# An antibody Fv against a DUF4160 protein

The starting design is an antibody Fv modelled against a DUF4160 domain-containing protein from Dyadobacter, where it sits across a patch of strands and loops.

Target: MPKILEYFGIVFYFYSNDHLPIHVHVSYNEFETVFEIFFEEGKLKEVRLRDVPGIEALPAVQFKEARKVIEAYAEVIVNRWTDFFVLKKKVSIIKITKRL

Starting design: VH: EVQLVQSGAEVKKPGESLKISCKGSGYKNNQLNLGWVRQMPGKGLEWMGMIDTYYDEIRYSPSFQGQVTISADKSITTAYLQWSSLKASDTAMYYCARRYRVMGIELYSPWGQGTLVTVSS VL: DIVMTQTPLSSPVTLGQPASISCRSSQSLLNSDGINVLSWLQQRPGQPPRLLIYKGSSRKSGVPDRFSGSGAGTDFTLKISRVEAEDVGVYYCMQTFQDPDTFGGGTKVEIK

A model of the two together, with the target as the first chain:
């Protein structure tokens, strides 16, 4: 479960599966939401909420902030997904210290 | 917000059957995931088992396997704990608690208010 | 089954003073992702249990910061930095690392 981004207490990570579409897990305290990321022709097309059983979704504030981070860092997320699942490389966390 | 409301207190005699309920609200798609916990008078907490209606999974603690039946009605988001023949030693408070995950670990929150079951001759 | 052992059984404390509760597990609760799968619950008199701490040291949202969890592996501690009247009750550690889920025997915190 590699952590890839952190933004003011919001943690972004990949879980153990490499199933498509690319999805990122986002936690804040005891809350978690999963987003699916869709690219077409090398560009971000869509960030979609994935319906996952057995989690408690992010509160509204953190949900909006998480979505902003994913949209701003979509290419970083895809590159880290590829590094970890395809190239079998270690990935490190990026701490985002500036408000978006 | 998930909330759990349990059925009312029961006074029973040994040998009688009983089915107590735990009704959930705030679950997505009426998907229910919860555990049952016993607390004997003046004692600690004991995990009895769990039910997950999304995966159709029921698991029992070895101590309670064959002693109780856990079931659910998905259409009304309600779980049940049932005895076919009560014993005096079944006198306890019974809690249901919602199970959910964060970062791959299971948490129990919230808890129902409890159902007191008293079994005496 | 993982055995959870709590000490002390009872912790009478003066209002405003700290309390410390220990929990030991019969095997490590550290999972392959580096997470300690240990929770702390509070049961106030006449009330159901309530989740306070998860992952050994993470406070559930809405829990006052006077509650803190520490420890790793097999040894865990819950601390209340300044006990208030509303903190009276029984505290349980709980593991969900391995079936069956198990609890410690409980520690009663009371005002002396």
């Amino acid at each position: 479960m590699p952590k890839i981004l952190e933004y003011f207490g919001i943690v972004f990570y990949f879980y153990s599966n490499d199933h498509l579409p690319i999805h990122v897990h986002v936690s804040y305290n005891e809350f978690e939401t999963v987003f699916e990321i869709f690219f077409e022709e090398g560009k971000l097309k869509e960030v979609r909420l994935r319906d996952v059983p057995g989690i408690e979704a992010l509160p509204a504030v953190q949900f909006k902030e998480a979505r902003k981070v994913i949209e701003a860092y979509a290419e970083v997320i895809v590159n880290r997904w590829t590094d970890f699942f395809v190239l079998k490389k270690k990935v490190s966390i990026i701490k985002i210290t500036k408000r978006l | 917000e998930v909330q759990l409301v349990q059925s009312g207190a029961e006074v029973k005699k040994p040998g009688e059957s009983l089915k107590i309920s735990c009704k959930g609200s705030g679950y997505k798609n009426n998907q229910l995931n919860l555990g049952w916990v016993r607390q004997m008078p003046g004692k600690g907490l004991e995990w009895m088992g769990m039910i997950d209606t999304y995966y159709d999974e029921i698991r029992y603690s070895p101590s309670f396997q064959g002693q109780v039946t856990i079931s659910a009605d998905k259409s009304i988001t309600t779980a049940y704990l049932q005895w076919s023949s009560l014993k005096a030693s079944d006198t306890a408070m019974y809690y249901c608690a919602r199970r959910y995950r964060v970062m791959g670990i299971e948490l129990y929150s919230p808890w129902g208010q409890g159902t007191l079951v008293t079994v005496s001759s | 089954d993982i055995v959870m052992t709590q000490t002390p059984l009872s912790s009478p404390v003066t209002l405003g003073q700290p309390a410390s509760i220990s929990c030991r597990s019969s095997q490590s609760l550290l999972n392959s992702d580096g997470i300690n799968v240990l929770s702390w619950l509070q049961q106030r008199p006449g009330q159901p249990p309530r989740l306070l701490i998860y992952k050994g040291s993470s406070r559930k949202s809405g829990v006052p910061d006077r509650f803190s969890g520490s420890g790793a592996g097999t040894d865990f501690t819950l601390k209340i930095s300044r006990v208030e009247a509303e903190d009276v009750g029984v505290y349980y550690c709980m593991q969900t690392f391995q079936d069956p889920d198990t609890f410690g025997g409980g520690t009663k915190v009371e005002i002396k």

Numbering is sequential along each chain. In CDR-H3, heavy-chain Arg98, Tyr100 and Val102 between them cover target Glu56 and Glu30. Heavy-chain Arg101 hydrogen-bonds to the backbone of target Pro53 and Gly54, and heavy-chain Met103 rests against target Met1, Tyr13 and Ser27. Heavy-chain Tyr54 and Tyr55 lie on target Pro53, while heavy-chain Lys28 pairs with target Asp51. Light-chain Tyr54, Lys60 and Ser61 gather around target Asn29 and Glu30, and light-chain Asp33 meets target Met1.

All structures here are computed, and every binding outcome is a prediction from a modelled interface rather than a measurement.

## The heavy-chain loops

If heavy-chain V102P is made, the Fv is predicted to bind far worse than the starting baseline. Valine lies against target Glu30, whereas the proline design cannot be placed reliably. Proline restricts the backbone and may distort the loop.

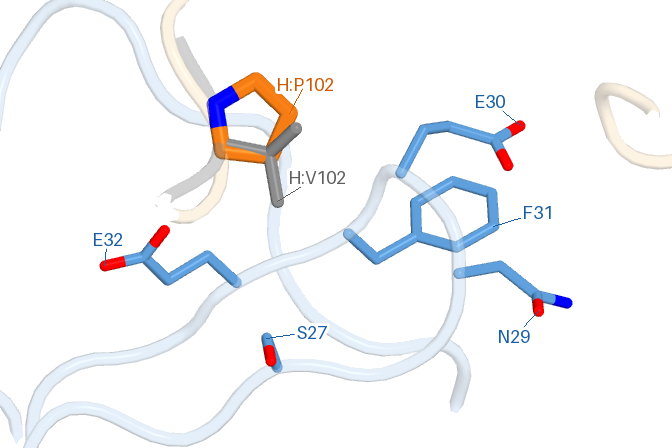
Heavy-chain V102P near target Glu30 and Glu32, with the old side chain gray, the new one orange and target residues blue. In every panel, a dashed line is a polar contact in that particular model; the discussion ignores those that don't recur across predictions.

Here heavy-chain Y54D is examined, and predicted binding is greatly diminished. The tyrosine covers target Pro53, and with aspartate no dependable pose emerges. A short, charged side chain is probably a poor substitute for an aromatic face against a proline ring.

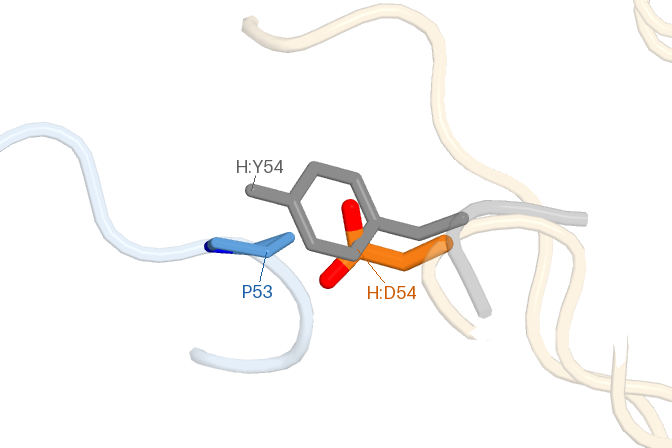
Heavy-chain Y54D beside target Pro53.

In the presence of heavy-chain R98K+Y100W+R101H, modelled binding appears diminished. The original residues supply a salt bridge to target Glu56, packing against target Glu30 and Glu56, and hydrogen bonds to target Pro53 and Gly54. The new contacts are uncertain, and no single mutation can take the blame.

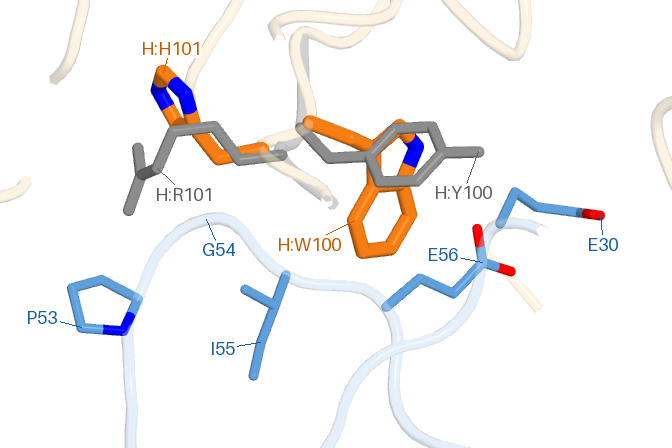
Heavy-chain Y100W and R101H, overlaid on the earlier pose, near target Glu30 and Pro53 through Glu56.

If heavy-chain V102Y is made, the Fv is expected to bind far worse. The valine's contact with target Glu30 gives way to an unsettled pose. Taken with the proline result, this suggests a site that needs both a compact side chain and an ordinary backbone.

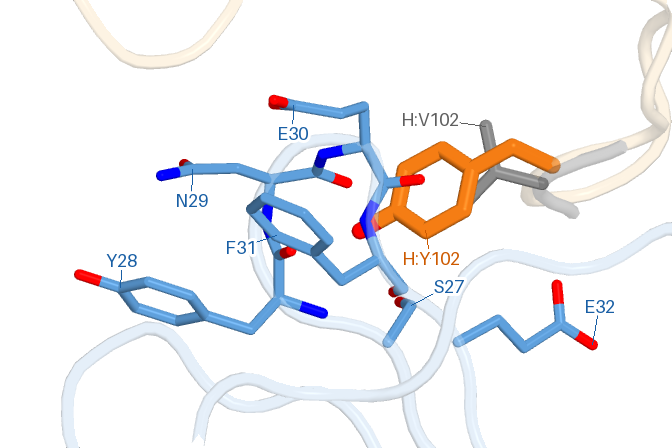
Heavy-chain V102Y, overlaid on the earlier pose, beside target Ser27 through Glu32.

Here the mutation is heavy-chain Y100F, which enhances predicted binding and becomes the baseline. Both rings lie against target Glu30 and Glu56, so the contacts do not explain the gain. Perhaps the tyrosine hydroxyl gives up water without finding a good partner.

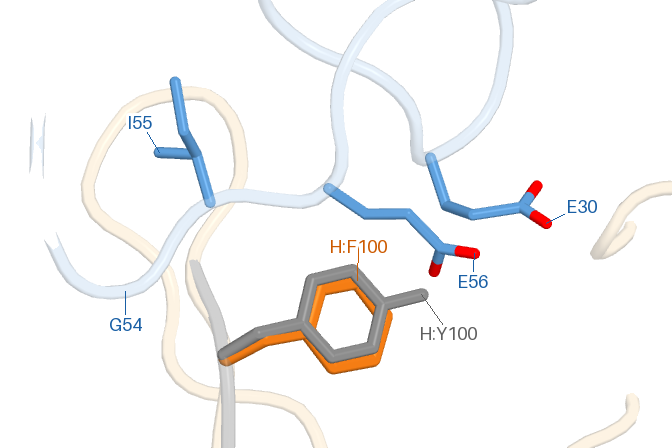
Heavy-chain Y100F with target Glu30 and Glu56.

With heavy-chain M103W, computed binding appears greatly diminished. Methionine touches target Met1 and Tyr13. Tryptophan keeps Tyr13, trades Met1 for target Lys3, Val11 and Ser27, and adds hydrogen bonds. Heavy-chain Gly104 also gains a bond to target Tyr15, but heavy-chain Phe100 leaves target Glu56. The bulky ring may win its contacts by displacing the loop.

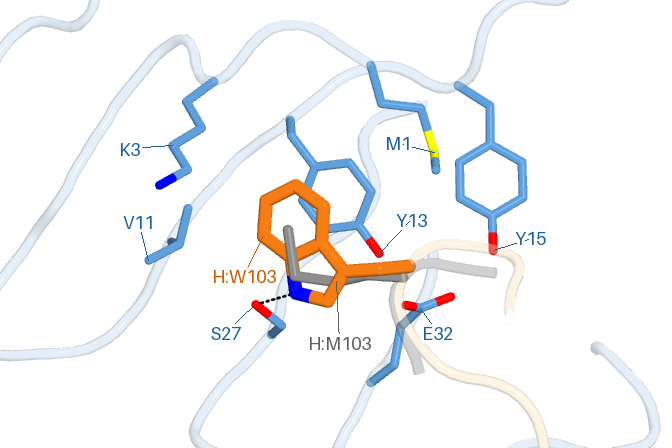
Heavy-chain M103W among target Met1, Lys3, Val11, Tyr13 and Ser27.

## CDR3 positions away from the target

If heavy-chain E106V is made, the Fv is predicted to bind about equally well, and the baseline stays. Neither side chain keeps a steady hold on the target, which may be why the charge is dispensable.

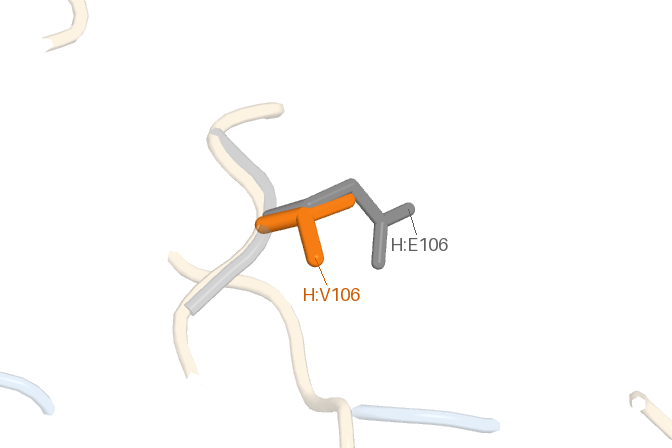
Heavy-chain E106V, with no target residue near enough to draw.

Here light-chain D101Y is examined. It enhances predicted binding and joins heavy-chain Y100F in the baseline. Neither residue makes lasting contact with the target, and light-chain Asp33 even loses its hydrogen bond to target Met1. The contacts leave the gain unexplained, though an indirect effect on loop packing is possible.

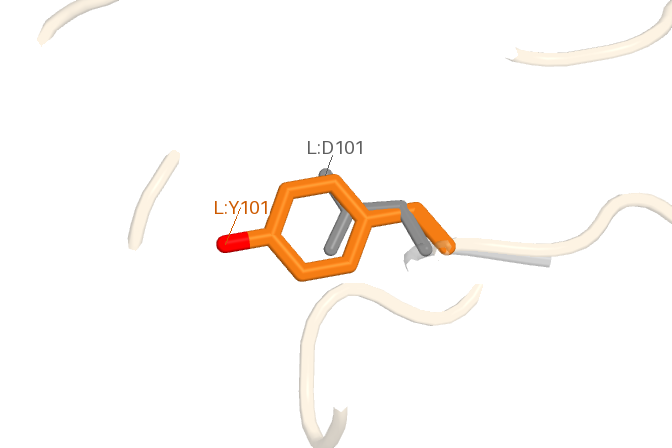
Light-chain D101Y, with no target residue in drawing range.

## Around the target's loops and amino terminus

In the presence of heavy-chain R98Y+V102A and light-chain K60D, modelled binding appears greatly diminished. The mutations replace salt-bridge partners of target Glu56 and Glu30, along with the valine against Glu30, and no trustworthy pose results. Aspartate could repel that glutamate, but its effect is not isolated.

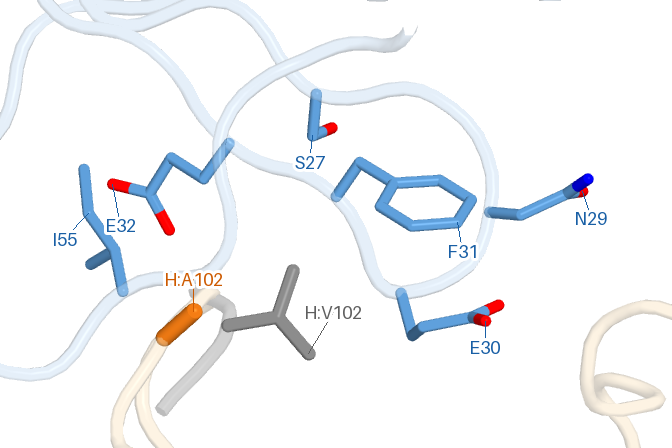
Heavy-chain V102A, overlaid on the earlier pose, near target Glu30, Glu32 and Ile55.

If heavy-chain R101Y is made, the Fv is expected to bind far worse. Tyrosine keeps the backbone hydrogen bond and packing with target Gly54, but loses arginine's bond to the backbone of target Pro53. The pose shifts, and heavy-chain Met103 comes off target Met1, suggesting that arginine helps position the loop.

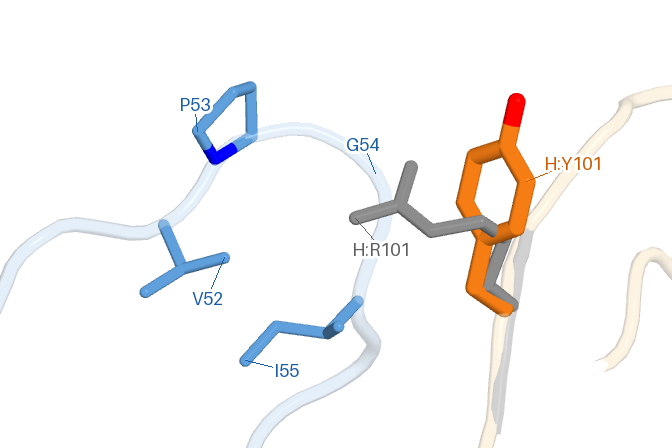
Heavy-chain R101Y beside target Pro53 and Gly54.

Here the mutation is light-chain D33N, and predicted binding is essentially unaffected. Asparagine stays against target Met1 and restores the hydrogen bond to its backbone, while light-chain Ile35 also reaches it. These additions bring no clear benefit, and the baseline keeps aspartate.

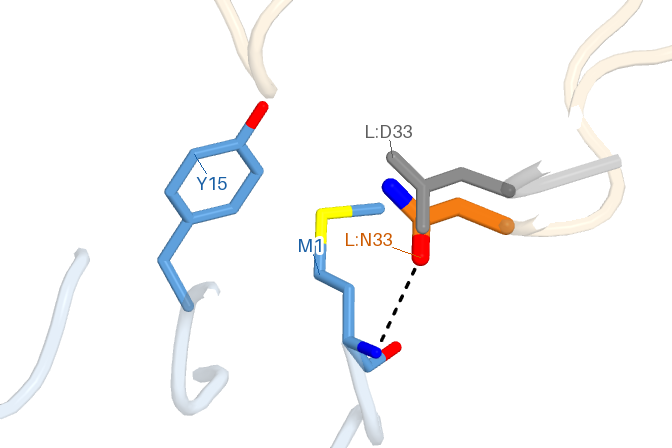
Light-chain D33N near target Met1 and Tyr15.

With the heavy-chain reversion F100Y, computed binding appears diminished. Phenylalanine in this baseline touches target Glu30, whereas tyrosine also reaches target Glu56. Phenylalanine is thus preferred in both directions, consistent with a cost for the hydroxyl, and it stays.

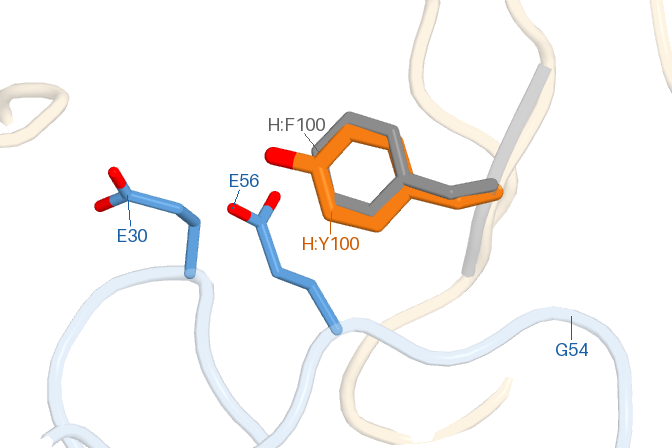
Heavy-chain F100Y with target Glu30, Gly54 and Glu56.

If light-chain R59G is made, the Fv is predicted to bind about equally well. Arginine and glycine both only graze target Asn29, so the long side chain probably contributes little. The mutation is not carried forward.

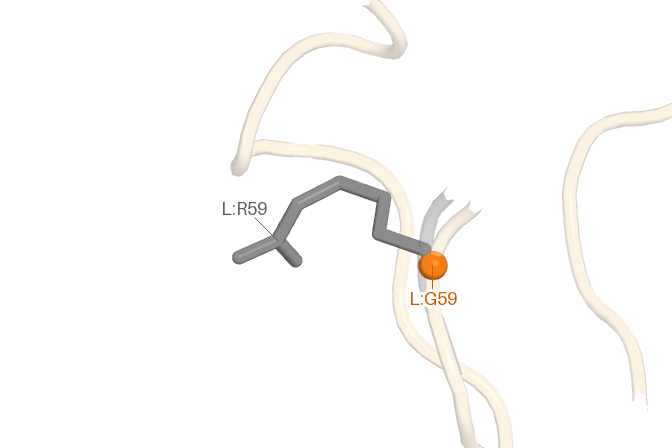
Light-chain R59G, with no target residue close enough to show.

Here heavy-chain R98W is examined, and predicted binding is about unchanged. Arginine's packing and salt bridge with target Glu56 give way to a hydrogen bond. Light-chain Asp33 regains its bond to target Met1, while heavy-chain Lys28 loses target Asp51 and light-chain Ser61 leaves target Phe31. The exchanges may cancel, and a neutral donor seems adequate here. The baseline keeps arginine.

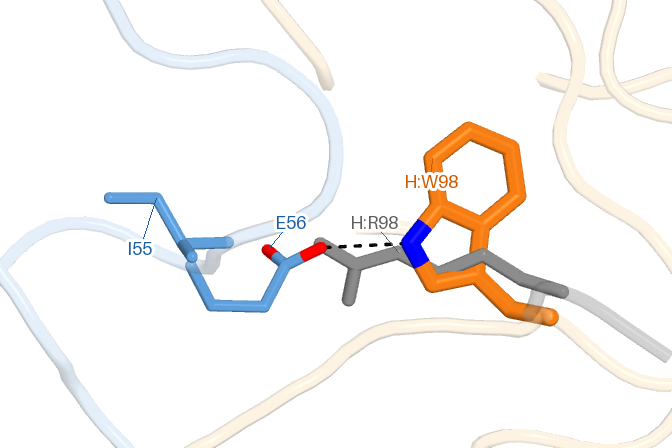
Heavy-chain R98W beside target Ile55 and Glu56.

In the presence of heavy-chain R101N, modelled binding appears greatly diminished. Arginine holds target Pro53 and Gly54, whereas the asparagine design has no reliable placement. Like tyrosine, asparagine may lack the long, flexible reach needed to donate a hydrogen bond to that backbone.

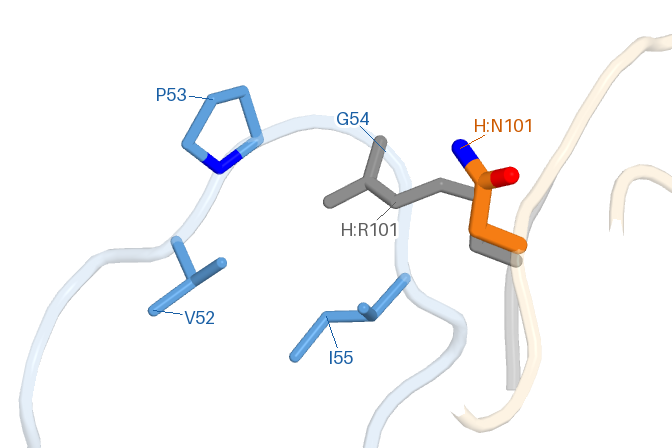
Heavy-chain R101N, overlaid on the earlier pose, near target Pro53 and Gly54.

## The light chain at target Asn29

If heavy-chain E106V and light-chain Y54H+S58N are made together, the Fv is predicted to bind better, and all three are kept. The new valine, like the glutamate, has no steady target contact. Light-chain His54 still lies against target Asn29 and Glu30, but replaces tyrosine's bonds to their backbone with a hydrogen bond to Asn29. Light-chain Asn58 brushes target Asn29, where serine had no lasting contact.

Elsewhere, light-chain Lys55 and Asp33 gain bonds to the backbone of target Asn29 and Met1 respectively, and heavy-chain Met103 reaches target Ser27. Target Glu30 loses packing from light-chain Lys60 and a hydrogen bond from light-chain Ser61, and heavy-chain Arg101 loses its packing against target Gly54. Since E106V alone is neutral on an earlier baseline, the light-chain pair is the likelier source of the gain, though neither is tested alone.

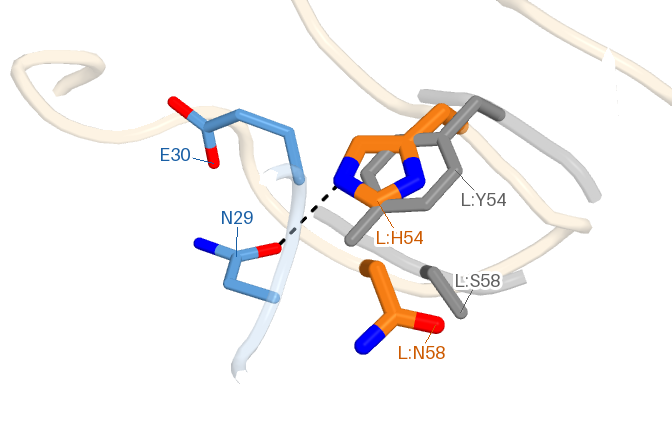
Light-chain Y54H+S58N beside target Asn29 and Glu30.

## The whole interface

The best design carries heavy-chain Y100F+E106V and light-chain Y54H+S58N+D101Y. It is predicted to bind far better than the start, with a confidently modelled interface.

Final design: VH: EVQLVQSGAEVKKPGESLKISCKGSGYKNNQLNLGWVRQMPGKGLEWMGMIDTYYDEIRYSPSFQGQVTISADKSITTAYLQWSSLKASDTAMYYCARRFRVMGIVLYSPWGQGTLVTVSS VL: DIVMTQTPLSSPVTLGQPASISCRSSQSLLNSDGINVLSWLQQRPGQPPRLLIHKGSNRKSGVPDRFSGSGAGTDFTLKISRVEAEDVGVYYCMQTFQDPYTFGGGTKVEIK

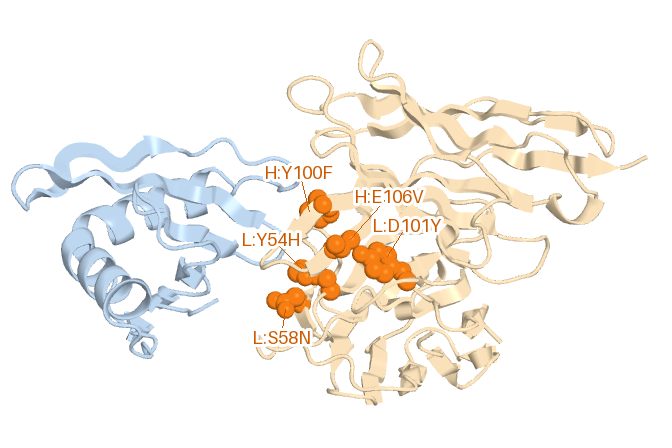
The final complex, with the target pale blue, the binder pale orange and side chains that differ from the start as orange spheres.

The predictions favor an interface carried by CDR-H3. At heavy-chain positions 100 to 103, they call for phenylalanine against target Glu30 and Glu56, arginine along target Pro53 and Gly54, compact valine against target Glu30, and flexible methionine among target Met1, Tyr13 and Ser27. Heavy-chain position 98 accepts arginine or tryptophan as a donor to target Glu56, and heavy-chain Tyr54 is worth keeping over target Pro53.

On the light chain, the favored design offers polar groups to target Asn29, retains Lys60 opposite target Glu30, and has tyrosine at position 101, outside the contact surface. The heavy-chain changes to avoid are aspartate at 54, tyrosine or asparagine at 101, proline or tyrosine at 102, and tryptophan at 103. Preserving the fit of CDR-H3 appears to matter more for predicted binding than adding contacts.